# Mutating an antibody Fv against a head-tail adaptor protein

Target, a head-tail adaptor protein: MDAGKLDTRVEVRRLTKTADTYGGYTSTTATASTIWAYKRETSGDISQENGKRRRELDIELIVRQKTADTILNTDLLKIENVSGEYRINGKFESDYKYFTTIKATKID

Starting Fv: VH: EVQLVESGGGLVQPGGSLRLSCAASGFTVSNYEMHWVRQAPGKGLEWVASISLVFNYISYADSVKGRFTISADTSKNTAYLQMNSLRAEDTAVYYCARTLQESIRLEIPGNGIGYWGQGTLVTVSS VL: DIQMTQSPSSLSASVGDRVTITCRASQSIFNFLAWYQQKPGKAPKLLIYSASTLQSGVPSRFSGSRSGTDFTLTISSLQPEDFATYYCQQDFSYQDTFGQGTKVEIK

Predicted structure:
């Protein structure tokens, strides 16, 4: 991994449940951290405009292994200057030593 | 106001065991990555182990893996290093340390080790 | 494992000198490097984290820089209180690694 490739700023958004005084829970989403990643589009043939939208909907983020281990599979990802949030599909070993590939899908 | 106070060091024979304690004040240990770093007399710093309770991960240096166990007790706000099967080369001052930022608020790049205890001496000798 | 090779192992300098200490990583660690100062009988003190960010309370004569896998700590004008041993440390991987240290002696 080239040092200059971690150029994508990503906000990690976390749902937190807080017990209320009535025996239920209040749920809030807040920024858990802000990280740097290498964003990679999912490979595939693009023969239509729908194929371009699929690339924007499905992405890979390559991040430092220690960083990936601080991100919960239930966290949402907000990429700087990109509308909408992404849900995490899974975390996978990267071909790059000390890195993890996070596969995510846009939810709006 | 952040303080880390190590205790439990002493003289022990090879093959013996010791448990080091790191009493913390001014912060909650479960919110930070905690470290043990040692320094043999006249030598450089050697990282030993780290723990993050929030993300439930523990890491050890190869030189101590299988012999040492890092842990923390949130009710006592204390980190521990259980050292078994001690060897002469384990003789060192052991520092307890805490990162600058909370584990949940990890930001790229880096989270340097900002707070250190005074150290406790462990001597392994016949 | 990521190895940190620090040089020189020791140096002597006069008050007012510009002092440079170098640390080389065995692979890319981006900016995940910190510099520490340790005086005899004391715990280490964090000087610089993220390769170039000065810790609060550290004099501005200290600076850090990166060129690829080479990292440099510079003391622009050495002071008597800067007599100490300096260590670099990577925190890119789970296996943290310190350099061997550089002892700075003031003539």
């Amino acid at each position: 991994m080239d040092a200059g490739k971690l150029d994508t700023r990503v906000e990690v958004r976390r749902l937190t449940k807080t017990a209320d005084t009535y025996g239920g829970y209040t749920s809030t989403t807040a920024t858990a951290s802000t990280i740097w990643a290498y964003k990679r589009e999912t490979s595939g043939d693009i023969s239509q405009e729908n194929g371009k939208r699929r690339r924007e909907l499905d992405i890979e983020l390559i991040v430092r292994q220690k960083t990936a281990d601080t991100i919960l599979n239930t966290d949402l990802l907000k990429i700087e200057n990109v509308s909408g949030e992404y849900r995490i599909n899974g975390k996978f070993e990267s071909d790059y030593k000390y890195f993890t590939t996070i596969k995510a899908t846009k939810i709006d | 106001e952040v303080q880390l106070v190590e205790s439990g060091g002493g003289l022990v024979q090879p093959g013996g065991s010791l448990r080091l304690s790191c009493a913390a004040s001014g912060f909650t240990v479960s919110n930070y990555e905690m470290h043990w770093v040692r320094q043999a007399p006249g030598k450089g710093l050697e990282w030993v182990a780290s723990i993050s309770l929030v993300f439930n991960y523990i890491s050890y240096a190869d030189s101590v893996k299988g012999r040492f166990t890092i842990s923390a007790d949130t009710s006592k706000n204390t980190a521990y290093l259980q050292m078994n099967s001690l060897r002469a080369e384990d003789t060192a001052v052991y520092y307890c340390a805490r990162t600058l930022q909370e584990s949940i608020r990890l930001e790229i790049p880096g989270n340097g080790i900002g707070y250190w205890g005074q150290g406790t001496l462990v001597t392994v000798s016949s | 494992d990521i190895q940190m090779t620090q040089s020189p192992s020791s140096l002597s300098a006069s008050v007012g000198d510009r002092v440079t200490i170098t640390c080389r990583a065995s692979q890319s660690i981006f900016n995940f490097l910190a510099w520490y100062q340790q005086k005899p009988g004391k715990a280490p003190k964090l000087l610089i984290y993220s390769a170039s960010t000065l810790q609060s309370g550290v004099p501005s004569r200290f600076s850090g820089s990166r060129s690829g896998t080479d990292f440099t700590l510079t003391i622009s004008s050495l002071q008597p209180e800067d007599f100490a041993t300096y260590y670099c440390q990577q925190d890119f991987s789970y296996q943290d690694t310190f350099g061997q240290g550089t002892k700075v002696e003031i003539k």

The site combined the target's N-terminal loop, a strand carrying Thr34 and Trp36, Arg64 and the helix after it, and the aromatic pair Tyr98 and Phe99. The light chain initially covered the N-terminus, Arg64 to Asp69 and the aromatics, while the heavy chain reached Trp36 and Thr70. Numbering is sequential along each chain.

All structures and outcomes here were computed, and none was measured in an assay. Each step was made on the running best and compared with it.

## Step 1: heavy leucine 106 to phenylalanine, light phenylalanine 92 to histidine, light tyrosine 94 to glutamate

This variant was a poorer predicted binder and was set aside. It had no reliable pose, so explanations rest on the starting contacts. Light Tyr94 had hydrogen-bonded to target Asp69, which a glutamate would probably repel. Light Phe92 had lain against target Arg64, Tyr98 and Phe99, and heavy Leu106 against Thr70.

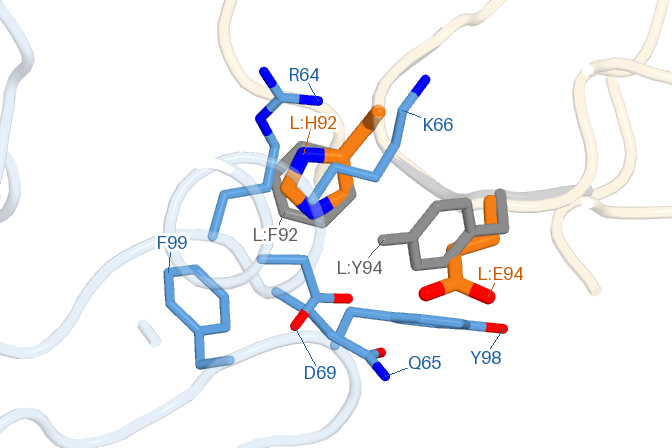
Light Tyr94 to glutamate and Phe92 to histidine, laid onto the earlier pose near target Arg64, Asp69 and Tyr98, with old side chains gray, new ones orange and target residues blue. Dashes in these pictures mark polar contacts in a single prediction; the text follows the consensus of the predictions, so the two can differ.

## Step 2: light glutamine 27 to serine, light tyrosine 94 to lysine

Predicted binding was much stronger, and the pair entered the running best. Light Lys94 still packed against target Gln65 and Lys66, but replaced the hydrogen bond to Asp69 with a salt bridge. Light Ser27 only grazed target Tyr98, where glutamine had packed, and heavy Tyr57 gained contact with target Lys66 and Asp69. The charge pairing was the likeliest benefit, though it was not tested alone.

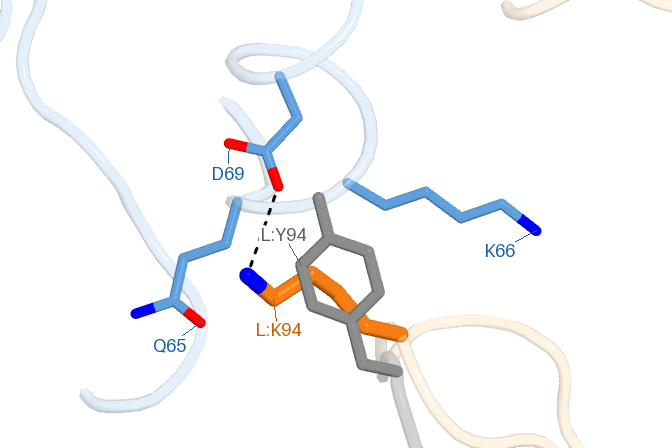
Light Tyr94 to lysine, with target Gln65, Lys66 and Asp69.

## Step 3: heavy glutamate 107 to leucine, light phenylalanine 30 to methionine, light phenylalanine 92 to aspartate

The modelled interface deteriorated sharply, and the mutations were dropped. No dependable pose emerged. Heavy Glu107 had lain along target Thr34 and Trp36, light Phe30 had covered the N-terminal loop and Phe99, and aspartate at light 92 plausibly suited its aromatic neighbours badly.

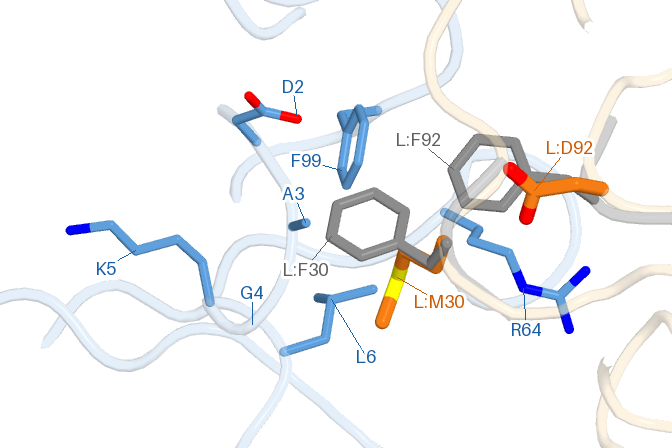
Light Phe92 to aspartate and Phe30 to methionine, laid onto the earlier pose near target Leu6, Arg64 and Phe99.

## Step 4: heavy phenylalanine 55 to glutamate, heavy tyrosine 57 to arginine, light aspartate 91 to threonine

These mutations were predicted to be very damaging and were discarded. The complex could not be placed with confidence. Heavy Phe55 had rested on target Ser33 and Thr70, and heavy Tyr57 on Lys66 and Asp69. Charging both may have spoiled that packing. Light Asp91 had bonded to target Arg64 through its backbone, which threonine could in principle preserve.

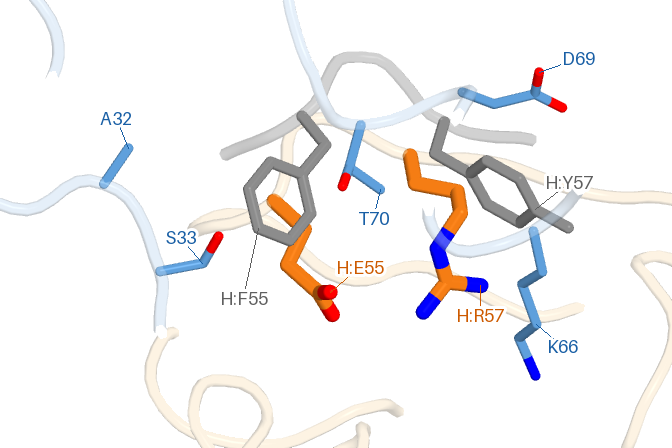
Heavy Tyr57 to arginine and Phe55 to glutamate, with target Ser33, Lys66, Asp69 and Thr70.

## Step 5: light serine 28 to asparagine, light phenylalanine 30 to glutamate, light phenylalanine 32 to tyrosine

The modelled interface improved, and all three were carried forward. Light Glu30 gave up phenylalanine's contacts with target Asp2, Ala3 and Phe99, but packed on Gly4 and Leu6 and hydrogen-bonded to the Lys5 backbone. A carboxylate can suit a loop with exposed amides. Light Tyr32 stayed against target Arg64, light Asn28 brushed Gly4 and Phe99, and heavy Pro109 gained contact with Trp36.

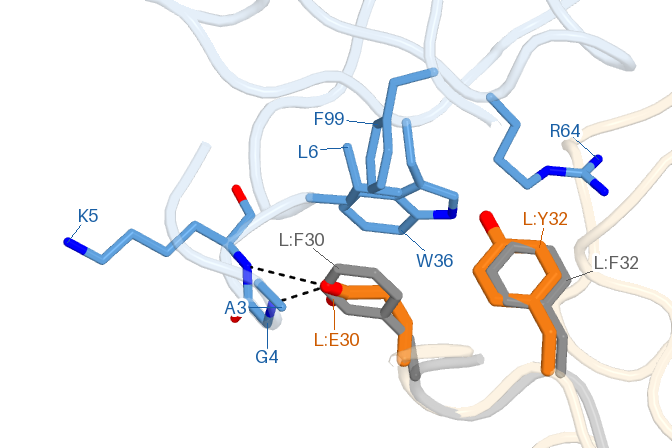
Light Phe30 to glutamate and Phe32 to tyrosine, with target Gly4, Lys5, Leu6 and Arg64.

## Step 6: heavy phenylalanine 55 to arginine, light tyrosine 32 to isoleucine

Predicted binding was far weaker, so the running best stood. Heavy Arg55 kept contact with target Thr70 and added Ser33 and a hydrogen bond to the Thr34 backbone, while light Ile32 still met Arg64. However, heavy Glu107 lost its backbone bonds to target Thr34 and Trp36, and heavy Glu33 its salt bridge to Lys66. Those losses apparently outweighed the gains, including a bridge from heavy Glu107 to target Arg9.

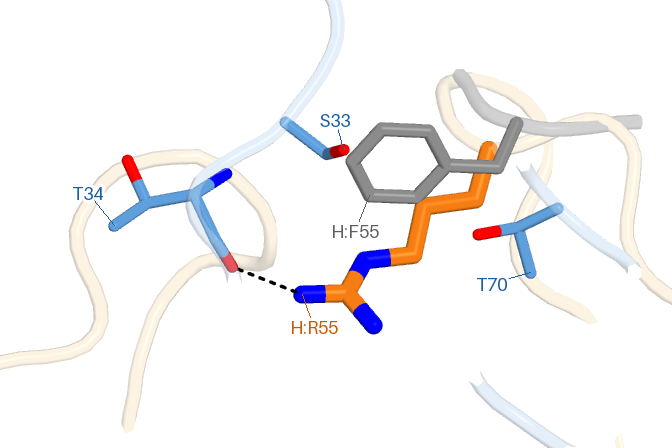
Heavy Phe55 to arginine near target Ser33, Thr34 and Thr70, with the old binder laid onto the new pose.

## Step 7: heavy glutamate 107 to tyrosine, light glutamate 30 to threonine, light phenylalanine 92 to glutamate

The result was a much poorer predicted binder, without a trustworthy pose, and was not kept. Heavy Glu107 had formed a salt bridge with target Arg64 and hydrogen bonds to Thr67 and the Trp36 backbone, a role tyrosine could hardly fill. The light mutations also removed the carboxylate facing target Lys5 and the ring beside Tyr98.

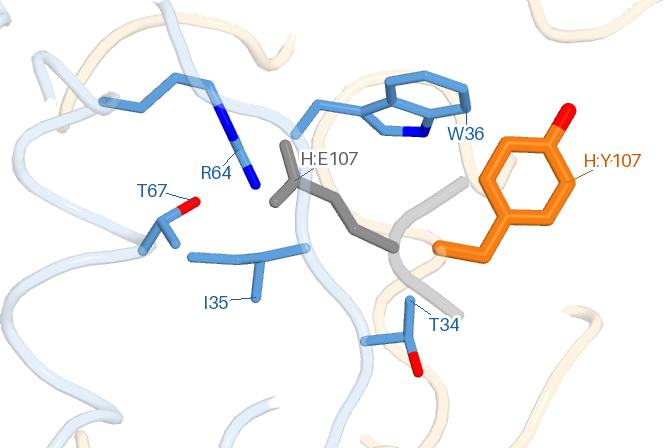
Heavy Glu107 to tyrosine, laid onto the earlier pose near target Thr34, Trp36, Arg64 and Thr67.

## Step 8: heavy leucine 106 to serine, light phenylalanine 92 to leucine

This pair was predicted to be highly damaging and was rejected. Although the pose was unresolved, both mutations reduced hydrophobic surface: heavy 106 had packed on target Thr34, and light 92 on Arg64, Tyr98 and Phe99. Either could have been responsible.

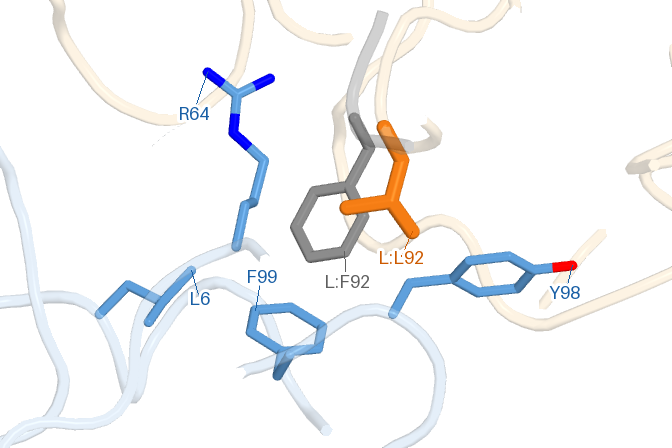
Light Phe92 to leucine, with target Leu6, Arg64, Tyr98 and Phe99.

## Step 9: light phenylalanine 92, lysine 94 and aspartate 96, each to tyrosine

Predicted binding weakened greatly, and none was retained. There was no convincing pose. Restoring light Tyr94 forfeited the salt bridge to target Asp69, and light 96 lost an acid near target Lys66. The added hydroxyl at light 92 may also have fitted poorly.

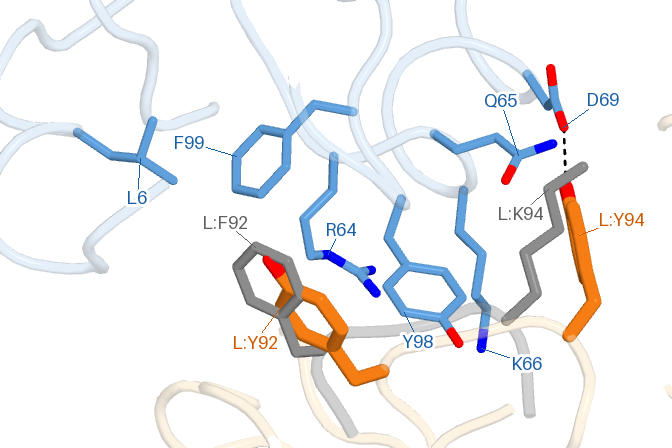
Light Phe92 and Lys94 to tyrosine, with target Arg64, Asp69, Tyr98 and Phe99.

## Step 10: light serine 27 to lysine, light tyrosine 32 to histidine, light lysine 94 to serine

The modelled interface deteriorated badly, leaving the running best unchanged. The pose was uncertain, but serine at light 94 could not supply a charge for target Asp69, and histidine offered Arg64 a smaller ring. Light Ser27 had only skimmed target Tyr98.

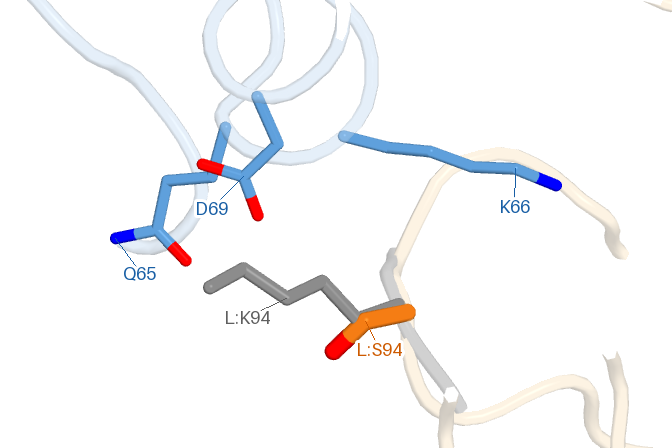
Light Lys94 to serine, laid onto the earlier pose near target Gln65, Lys66 and Asp69.

## Step 11: heavy arginine 105 to proline, light phenylalanine 92 to leucine

This was a far poorer predicted binder and went no further. Light Leu92 kept the same packing partners but lost the backbone bond to target Arg64. Heavy Pro105 packed on target Ile35 and Trp36, where arginine had just touched Thr34. As in step 6, heavy Glu107 lost its backbone bonds to that strand and heavy Glu33 its salt bridge. Proline may have reshaped CDR-H3.

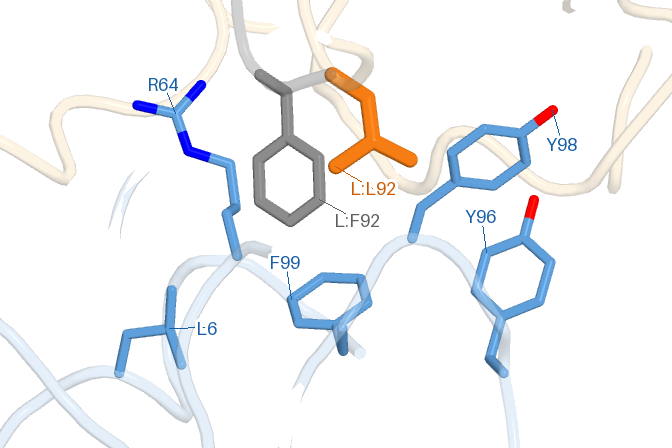
Light Phe92 to leucine, with target Leu6, Arg64, Tyr96, Tyr98 and Phe99.

## Step 12: heavy arginine 105 to methionine, heavy leucine 106 to phenylalanine, light aspartate 91 to serine

The combination was predicted to be advantageous and became the running best. Heavy Met105 still grazed target Thr34, heavy Phe106 still packed on it, and light Ser91 kept the backbone bond to Arg64. Heavy Glu107 added packing on target Ile35, but such small changes did not clearly explain the gain. Heavy Phe106 had also appeared in step 1, suggesting that the light mutations were the trouble there.

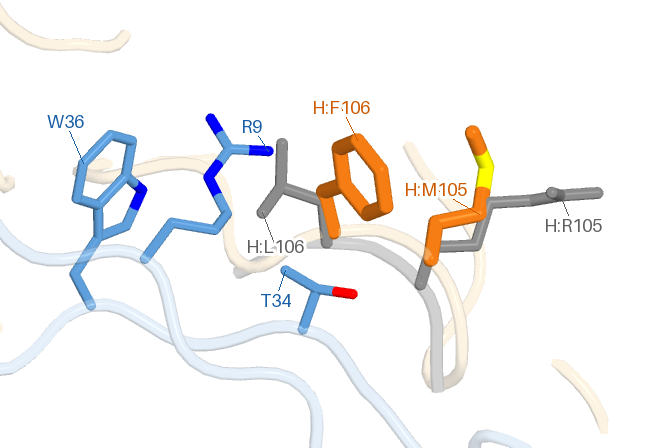
Heavy Leu106 to phenylalanine and Arg105 to methionine, with target Arg9, Thr34 and Trp36.

## Step 13: heavy phenylalanine 55 to serine, light glutamate 30 to tyrosine

The pair was predicted to be tolerated, with no clear change, and was not adopted. Heavy Ser55 kept target Thr70 but lost Ser33. Light Tyr30 hydrogen-bonded to the backbone of target Ala3 and Gly4 instead of Gly4 and Lys5, and packed on Leu6 and Phe99. The loop thus seemed to accept different hydrogen-bonding side chains, although opposing effects could have cancelled.

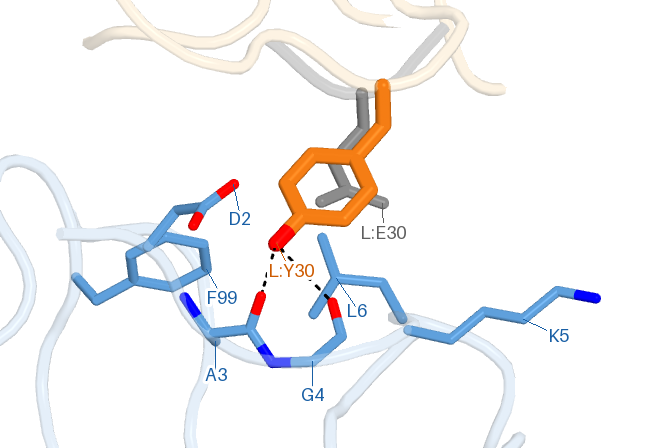
Light Glu30 to tyrosine, with target Ala3, Gly4, Lys5, Leu6 and Phe99.

## Step 14: heavy glutamate 33 to aspartate, heavy proline 109 to isoleucine, light phenylalanine 92 to tryptophan

Predicted binding fell steeply, and the variant was dropped. With no credible pose, the cause stayed open. Heavy Asp33 might have fallen short of target Lys66, heavy 109 lost the proline against Trp36, and light Trp92 may have crowded Leu6, Arg64, Tyr98 and Phe99.

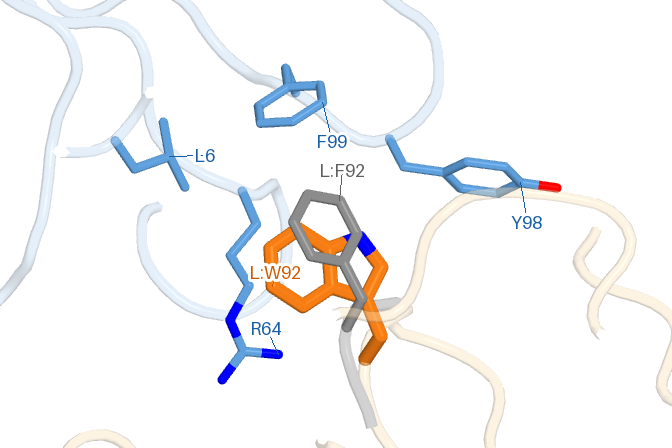
Light Phe92 to tryptophan, with target Leu6, Arg64, Tyr98 and Phe99.

## Step 15: heavy proline 109 to lysine, light phenylalanine 92 to isoleucine, light serine 93 to alanine

The modelled interface deteriorated severely, and the running best remained. The pose shifted, and heavy Lys109 lost proline's contact with target Trp36. Light Ile92 held target Tyr98 and Phe99 but let go of Leu6 and Arg64, while light Ala93 stayed on Tyr98. Heavy Phe106 and Glu107 lost their hold on target Thr34, and new contacts elsewhere apparently did not compensate.

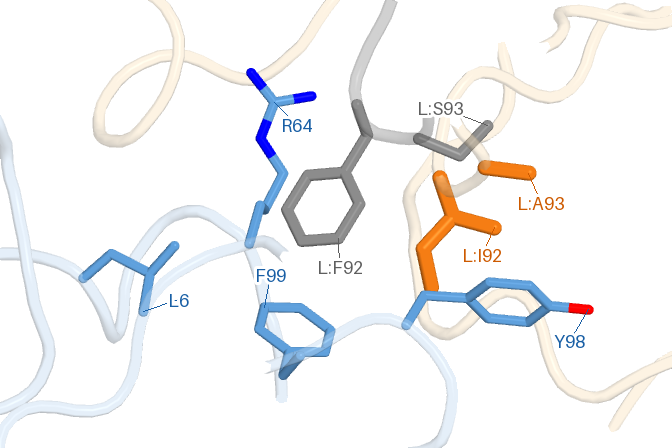
Light Phe92 to isoleucine and Ser93 to alanine, with target Leu6, Arg64, Tyr98 and Phe99.

## Step 16: light serine 27 to glutamine, light glutamate 30 to asparagine, light phenylalanine 92 to isoleucine

These mutations gave a much poorer predicted binder, lacking a reliable pose, and were discarded. Light Gln27 merely restored the original residue beside target Tyr98. More probably, the shorter light Asn30 missed the target's N-terminal backbone, or light Ile92 covered less surface than the ring had.

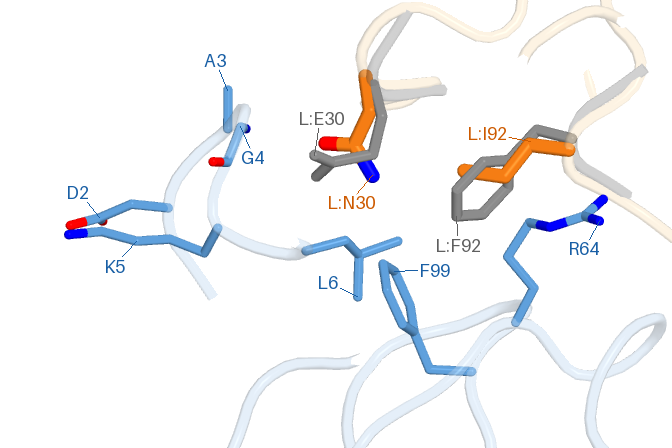
Light Glu30 to asparagine and Phe92 to isoleucine, laid onto the earlier pose near target Gly4, Lys5, Arg64 and Phe99.

## The overall best design

The best design came from step 12 and included the mutations of steps 2 and 5. It was a far better predicted binder than the starting Fv, with an interface modelled at moderate confidence.

Its sequence: VH: EVQLVESGGGLVQPGGSLRLSCAASGFTVSNYEMHWVRQAPGKGLEWVASISLVFNYISYADSVKGRFTISADTSKNTAYLQMNSLRAEDTAVYYCARTLQESIMFEIPGNGIGYWGQGTLVTVSS VL: DIQMTQSPSSLSASVGDRVTITCRASSNIENYLAWYQQKPGKAPKLLIYSASTLQSGVPSRFSGSRSGTDFTLTISSLQPEDFATYYCQQSFSKQDTFGQGTKVEIK

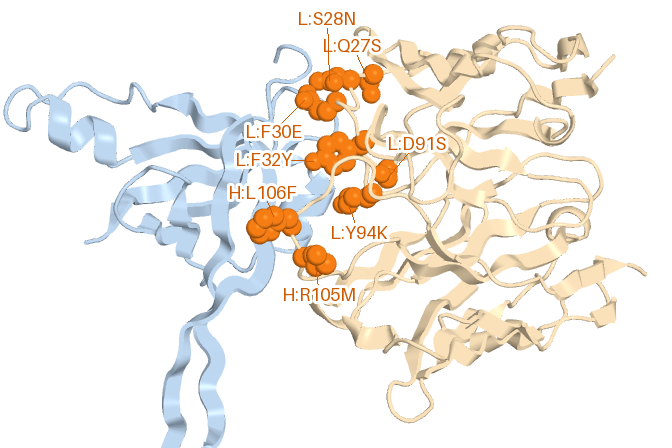
The final complex, with the target pale blue, the binder pale orange and side chains that differ from the start as orange spheres.

## What this target wants from a binder

Because mutations always came in groups, individual preferences are inferences. The predictions favored phenylalanine at light 92, against target Leu6, Arg64, Tyr98 and Phe99. Every variant replacing it fared worse, whether the substitute was aliphatic, acidic or another ring.

They also favored complementary charges: light Lys94 for target Asp69, heavy Glu33 for Lys66, and heavy Glu107 for Arg64. Heavy Glu107 additionally paired with the backbone of the target's Thr34 to Trp36 strand, supported by a bulky hydrophobic residue at heavy 106 and proline at heavy 109. At light 30, a long hydrogen-bonding side chain suited the target's N-terminal loop, and phenylalanine or tyrosine at light 32 suited Arg64.

The predictions argued against an acid facing target Asp69, charged residues at heavy 55, and changes that pulled CDR-H3 off its strand pairing, even when they added contacts elsewhere.